Designing a minibinder against a C2H2-type domain-containing protein

Target sequence: MLVKEIVPTEQVIDILCDVCGRSTKTNFGTNQYGSLSADFGYGSRHDGERYLVHLCEMCFFGTLATMREMHRGEHMFDDDYEAANPDTFGRDYSNREII

Starting binder: NSLDGLNSFTLDLIVMVVRMFMKKPGMSEEEAARLISREYARALGVNAEELRRVVEEELRRRR

Backbone model:
């Protein structure tokens, strides 16, 4: 004999940008966003602290460009400096899900 | 137009980076604003000349 019960569950219905408050939902009903995350452990002054921030495309790429330009500003007079390619900075080309 | 989506957070970041570049030897405000606005316009997919005007106006407002 099956015994059944209705149990309410949480469902994510949207993801808002933590900076500007705008929805990250596309015209196709999916969410497109970047994130900033951290999980600090032993040896950190923040041991046991976890962070997750969601960013809309505007805020994400603005932040990414800021990191690139700050790095360039810090190092542009170094003898061995080579400017980051704006098209590849922060890109992750690691393994594709093929097999 | 396209810049109506530009938020104050992103504009503050751009101005901060322009000011940082202005502290470098041989870097004028005009050159820093031009250079940095071009990089952000590329990154954000917006018109560079329109962004540069907004950035220059904001720099004037903050003086």
């Amino acid at each position: 004999m099956l015994v059944k019960e209705i149990v309410p569950t949480e469902q994510v219905i949207d993801i808002l940008c933590d900076v500007c408050g705008r929805s990250t939902k596309t015209n196709f009903g999916t969410n497109q966003y970047g994130s900033l995350s951290a999980d600090f452990g032993y040896g950190s002054r923040h041991d046991g602290e976890r962070y997750l921030v969601h960013l809309c495309e505007m805020c994400f790429f603005g932040t990414l460009a800021t990191m690139r330009e700050m790095h360039r500003g810090e190092h542009m007079f170094d003898d061995d400096y080579e400017a980051a390619n704006p098209d590849t900075f922060g890109r992750d080309y690691s393994n594709r899900e093929i097999i | 137009n396209s810049l109506d989506g530009l938020n104050s957070f992103t504009l503050d970041l751009i101005v901060m980076v322009v000011r940082m570049f202005m502290k470098k030897p041989g870097m004028s405000e005009e050159e820093a604003a031009r250079l940095i606005s071009r990089e952000y316009a590329r990154a954000l997919g917006v018109n560079a000349e329109e962004l540069r005007r907004v950035v220059e106006e904001e720099l004037r407002r903050r003086r």

All structures and binding outcomes here come from computer prediction, not from measurement.

Design 1. The binder receives K24R, L35K and I36L. Its Lys24 hydrogen-bonds to the backbone of target Gly73 and rests against target Phe77, while Leu35 and Ile36 graze target Arg72. The design scores below the start. The model cannot place it reliably, so contacts offer no explanation.

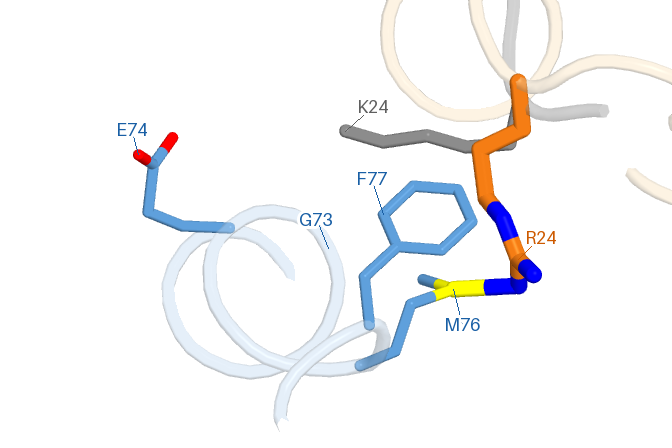
K24R near target Gly73 and Phe77, with the old side chain gray, the new one orange and target residues blue. In every panel, a dashed line is a polar contact in that particular model; some don't hold up in repeat predictions, and the text doesn't count them.

Design 2. Y40N replaces a second-helix tyrosine that covers target Gly62, Ala65 and Thr66 and hydrogen-bonds to Thr66. Binding is predicted to be worse than for the start. No dependable pose emerges; asparagine may be too small to cover this stretch of helix.

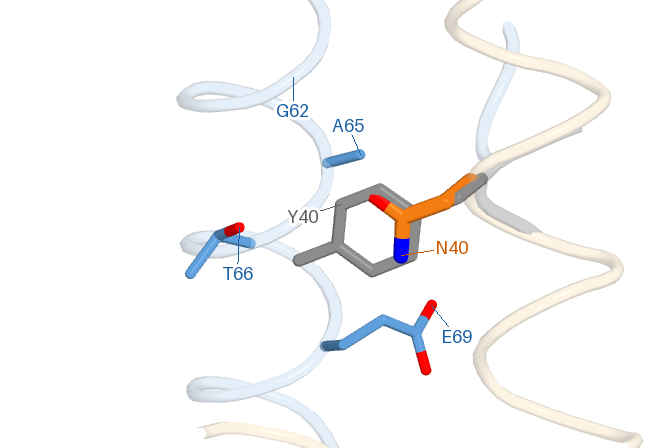
Y40N beside target Gly62, Ala65 and Thr66.

Design 3. A43F enlarges a second-helix residue that only brushes target Phe61 and Ala65. The predicted gain is large, making this the best design so far. Phe43 reaches target Leu64, Ala65, Arg68, Pro86 and Phe89. Its ring probably fills a mostly hydrophobic pocket, outweighing the loss of binder Tyr40's hydrogen bond to the target backbone.

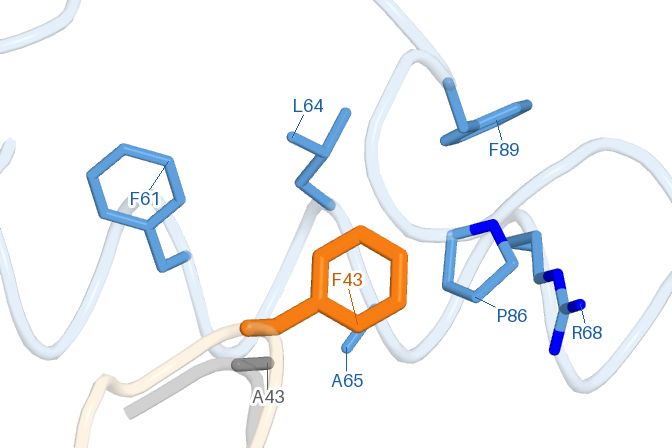
A43F among target Phe61, Leu64, Ala65, Arg68, Pro86 and Phe89.

Design 4. D4V, N7Q and P25W alter binder loops. Asp4 has no lasting partner, Asn7 skims target Cys20, Met58 and Cys59, and Pro25 meets target Phe77. This ranks far lower than design 3. Gln7 contacts both cysteines, and Trp25 takes over binder Lys24's hydrogen bond to target Gly73, while Lys24 turns to target Glu74. Displacing the lysine or losing proline's rigidity may be costly.

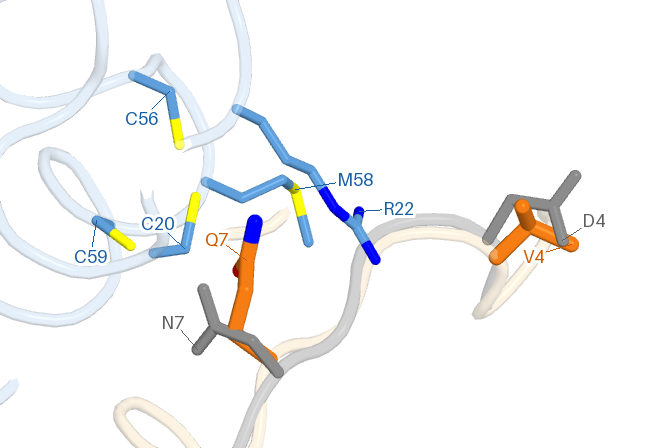
N7Q and D4V near target Cys20, Arg22 and Cys59.

Design 5. D4N, F21I and K24L come together. Asp4 is unengaged, Phe21 lies against target Arg72, Gly73 and Met76, and Lys24 hydrogen-bonds to Gly73. The modelled interaction gets much weaker than in design 3. The binder's position becomes uncertain, possibly because both an aromatic ring and a hydrogen-bonding side chain are gone.

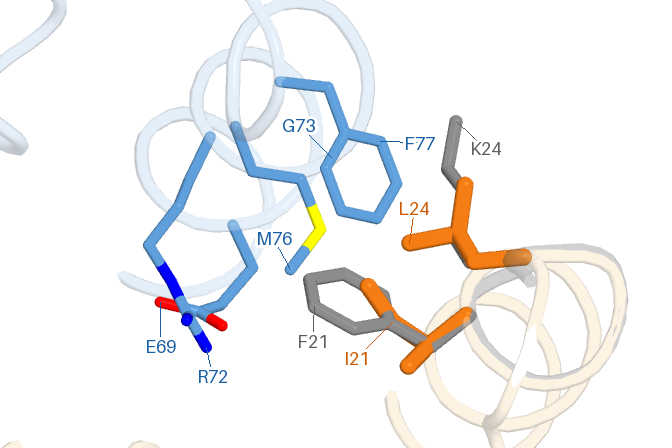
F21I and K24L, overlaid on the earlier pose, near target Arg72, Gly73 and Phe77.

Design 6. The mutations are T10I, K24D and E39A. Thr10 touches target Met58, Lys24 bonds to target Gly73, and Glu39 forms a salt bridge with target Arg68. The result scores below design 3. Ile10 keeps Met58, but Asp24 retains only target Phe77 and Ala39 only target Glu69. The missing polar links are plausible causes.

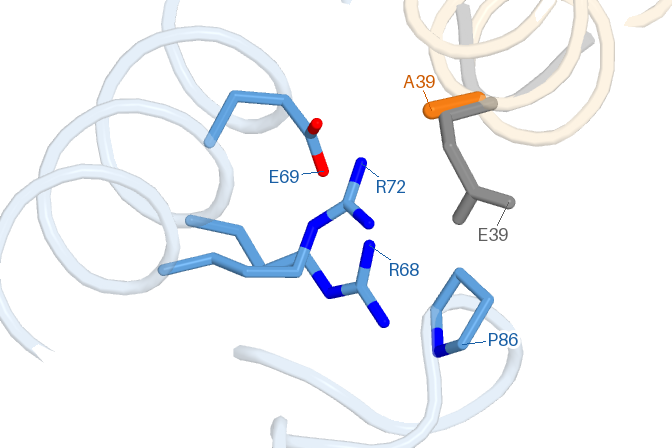
E39A near target Arg68 and Glu69.

Design 7. F9Y, Y40H and L44M span both helices. Phe9 contacts target Val19 and Cys59, Tyr40 target Ala65 and Thr66, and Leu44 target Met58 and Phe61. Predicted to bind better than design 3, this becomes the best design so far. Tyr9 adds a hydrogen bond to target Thr63, His40 bonds to both the backbone and side chain of Thr66, and His40 and Met44 reach target Gly62. The fit seems closer, though no single mutation can take the credit.

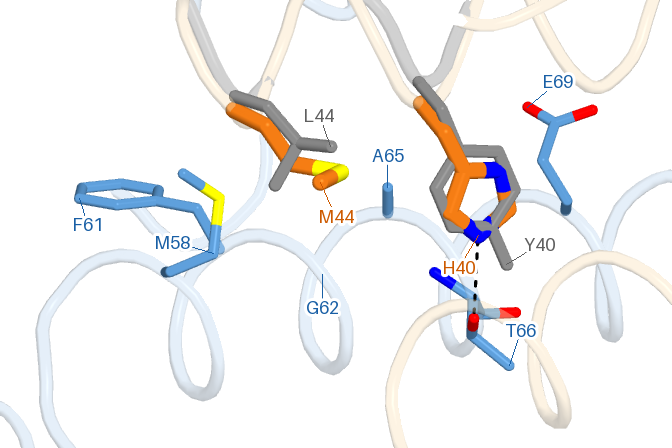
Y40H and L44M beside target Met58, Phe61, Gly62 and Thr66.

Design 8. Next come Y9F, V17A and M27L. Tyr9 bonds to target Thr63, Val17 touches target Thr66 and Met70, and Met27 grazes target Met76. The predicted loss against design 7 is large. Leu27 settles against Met76, but Phe9 holds only target Val19 and Ala17 hardly reaches Met70. The first helix probably misses the hydroxyl, the valine's bulk, or both.

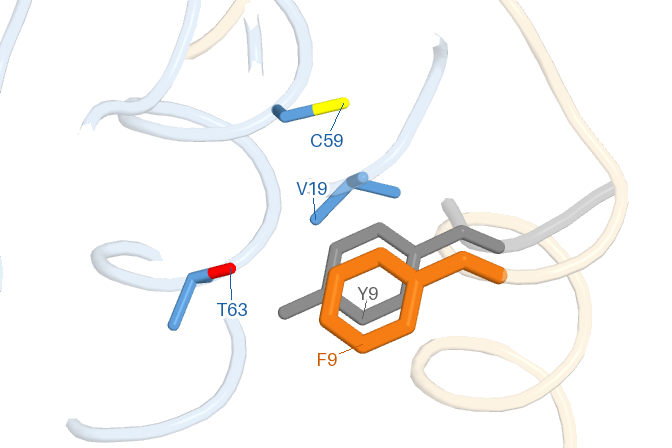
Y9F near target Val19, Cys59 and Thr63.

Design 9. L13T changes a first-helix leucine lying against target Thr66. It ranks far lower than design 7. Thr13 keeps that contact, but binder Tyr9 leaves target Cys59 and binder Met20 leaves target Gly73. Smaller, more polar and less suited to helices, threonine may unsettle the whole helix.

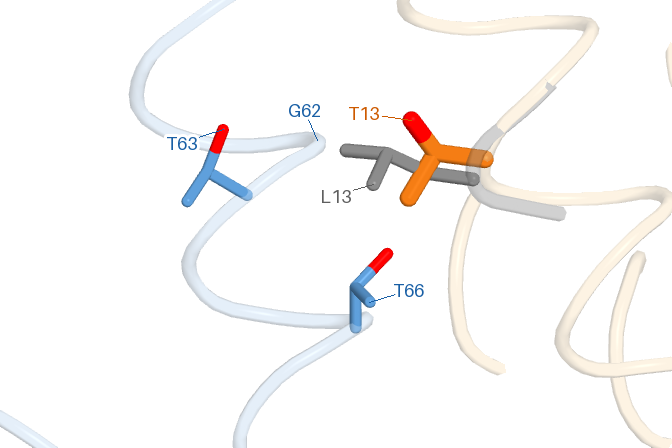
L13T near target Gly62, Thr63 and Thr66.

Design 10. G5R, E39A and R42E all alter charge. Gly5 skims target Arg22 and Met58, while Glu39 and Arg42 form salt bridges with target Arg68 and Asp87, respectively. This scores far below design 7. No trustworthy complex results; removing both bridges and putting like charges near Arg22 and Asp87 could explain it.

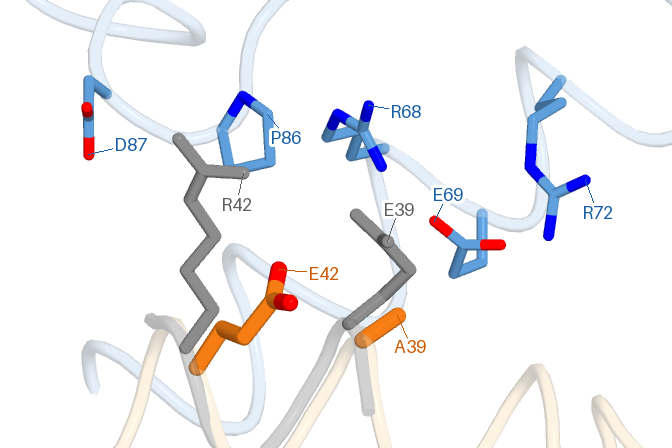
E39A and R42E near target Arg68 and Asp87.

Design 11. The binder takes M16A, K24E and L35K. Met16 contacts target Met70, Lys24 bonds to target Gly73, and Leu35 brushes target Arg72. Binding is predicted to be much worse than for design 7. The pose is unresolved, but alanine offers less hydrophobic surface, and glutamate cannot donate a side-chain hydrogen bond to a backbone carbonyl.

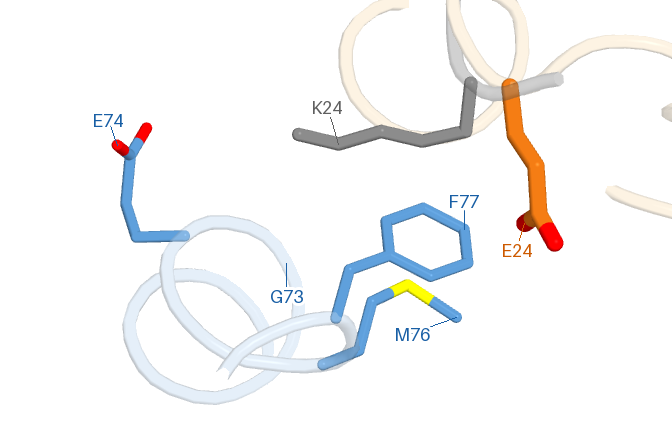
K24E near target Gly73, Glu74 and Phe77.

Design 12. L6I, K24G and E39I are combined. Leu6 grazes target Met58, Lys24 meets target Gly73 and Phe77, and Glu39 pairs with target Arg68. The modelled interaction gets far weaker than in design 7, and the placement is unreliable. As in design 6, positions 24 and 39 change together, so their effects cannot be separated.

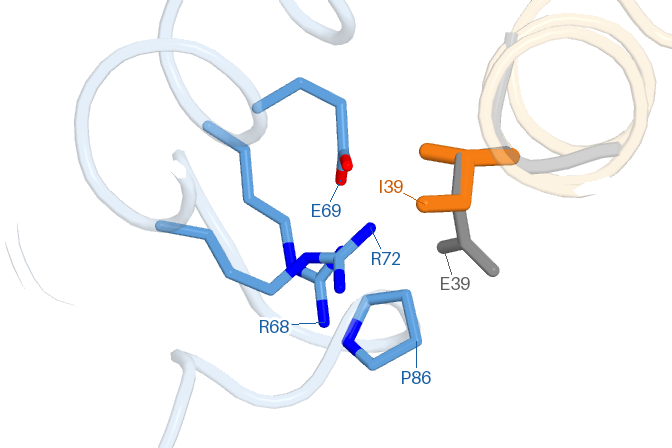
E39I, overlaid on the earlier pose, near target Arg68 and Glu69.

Design 13. L13Y swaps the leucine against target Thr66 for an aromatic residue. A large predicted loss follows, relative to design 7. Tyr13 scarcely meets Thr66, binder Val17 loses it, and binder Tyr9 loses target Cys59 and Thr63. Together with L13T, this suggests that the site suits a medium-sized hydrophobic side chain.

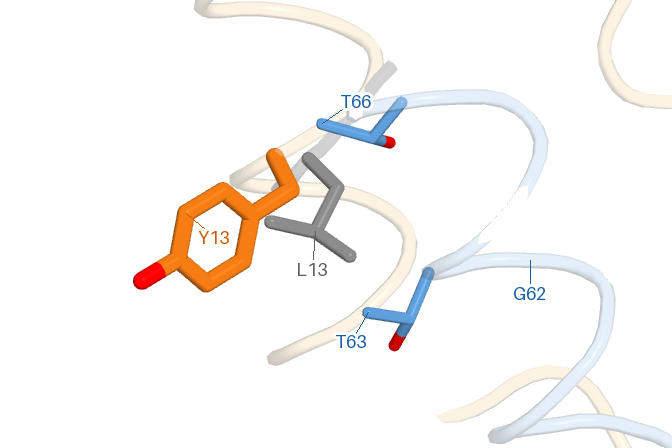
L13Y near target Gly62, Thr63 and Thr66.

Design 14. T10I is made alone, where the threonine only skims target Met58, Cys59 and Gly62. It ranks higher than design 7 and becomes the best design so far. Ile10 sits against Met58 and Cys59, and binder Asp4 gains a salt bridge with target Arg22, although binder Val17 leaves target Thr66. Isoleucine probably matches these nonpolar neighbours better. Its benefit may have been masked in design 6.

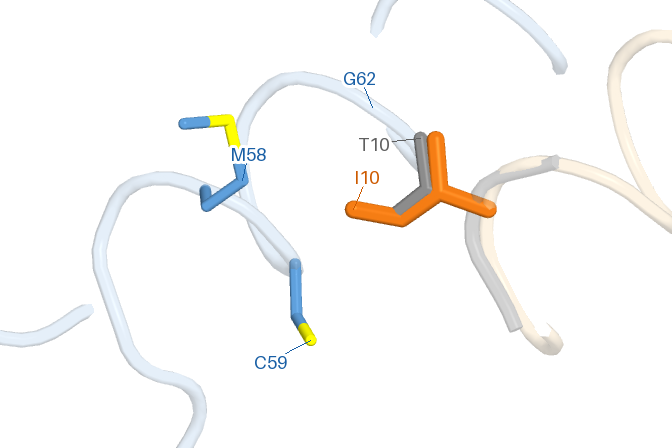
T10I beside target Met58, Cys59 and Gly62.

Design 15. V17A, F21L and F43Q are applied. Val17 touches target Met70, Phe21 target Arg72 and Gly73, and Phe43 the pocket around target Leu64 and Phe89. The design scores far below design 14. It finds no well-defined pose, perhaps because hydrophobic surface shrinks on both helices at once.

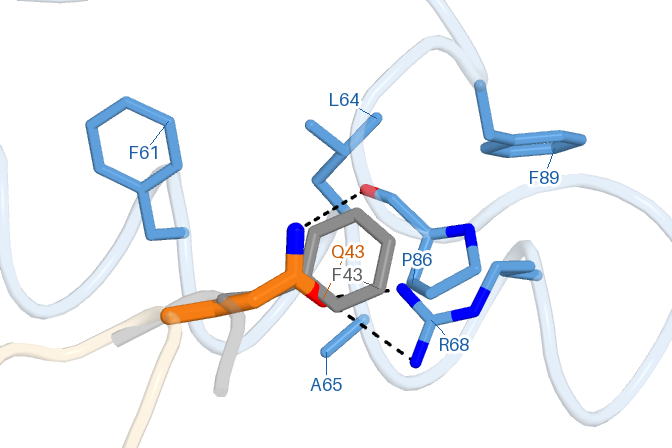
F43Q among target Phe61, Leu64, Pro86 and Phe89.

Design 16. F43A removes the ring contacting target Phe61, Leu64, Ala65, Arg68, Pro86 and Phe89. The binder is predicted to bind worse than design 14. Ala43 reaches only Phe61. This reversal of design 3 supports the inference that filling the pocket matters.

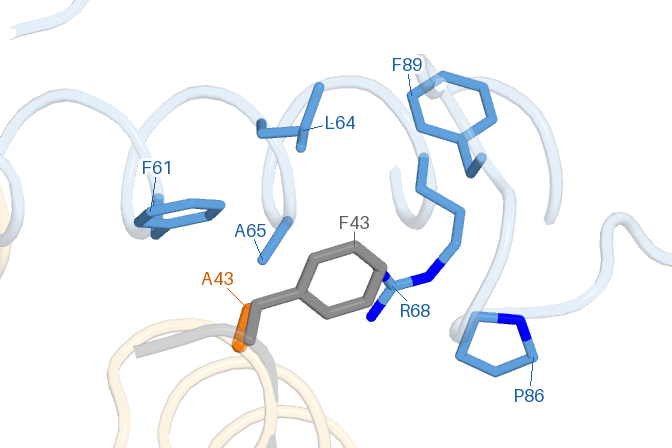
F43A among target Phe61, Leu64, Pro86 and Phe89.

Design 17. N7D puts a charge on a loop residue that brushes target Cys20 and Cys59. It ranks lower than design 14. Asp7 contacts Cys20, while binder Ile10 loses target Met58. A negative charge may sit poorly beside the cysteines and disturb the neighbouring helix.

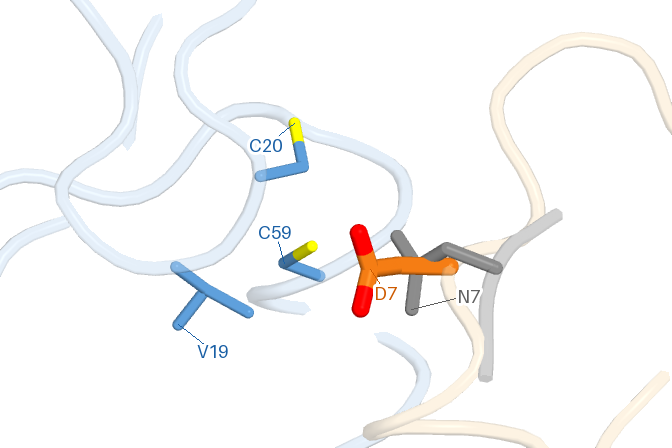
N7D near target Val19, Cys20 and Cys59.

Design 18. I36Y, H40K and R42S alter the second helix. Ile36 touches target Glu69, His40 bonds to target Thr66, and Arg42 meets target Pro86 and Asp87. The predicted loss against design 14 is large. The model leaves the docking unsettled; losing the histidine's ring or the arginine's salt bridge could contribute.

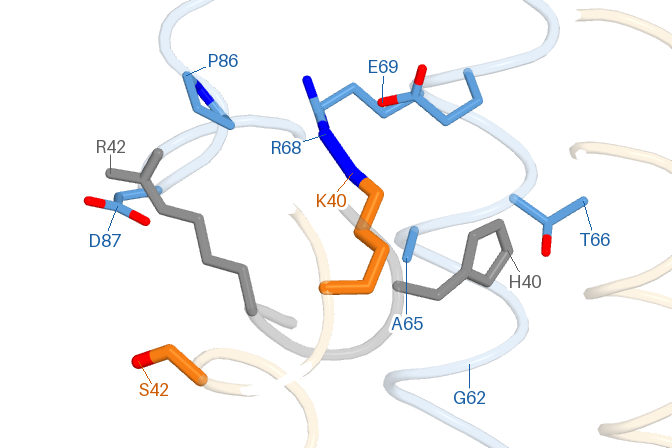
H40K and R42S near target Thr66, Pro86 and Asp87.

Design 14 is the best overall, carrying F9Y, T10I, Y40H, A43F and L44M. It ranks far higher than the start, and its predicted interface is confident.

Final binder: NSLDGLNSYILDLIVMVVRMFMKKPGMSEEEAARLISREHARFMGVNAEELRRVVEEELRRRR

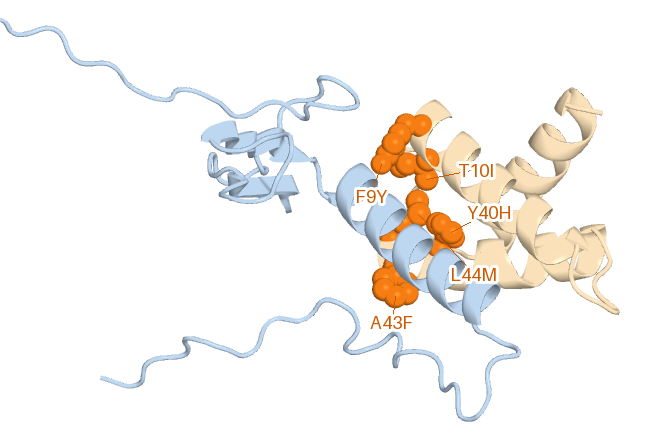
The final complex, with the target pale blue, the binder pale orange and mutated side chains as orange spheres.

The predictions favor a binder that lays hydrophobic side chains along the target helix from Met58 to Gly73. Single mutations give the clearest evidence: phenylalanine at binder position 43 for the pocket around target Leu64 and Phe89, isoleucine at 10 against target Met58 and Cys59, and leucine at 13 against target Thr66. Position 40 appears to suit a ring that can hydrogen-bond to Thr66.

With less certainty, because their changes came in groups, the predictions favor binder Tyr9 for target Thr63, Met44 for target Met58 and Phe61, Met16 and Val17 for target Met70, and Phe21 for target Arg72 and Gly73. They also favor keeping binder Lys24's hydrogen bond to Gly73 and the salt bridges from binder Glu39 and Arg42 to target Arg68 and Asp87. They argue against alanine at binder position 43, asparagine at 40, threonine or tyrosine at 13, and aspartate at 7.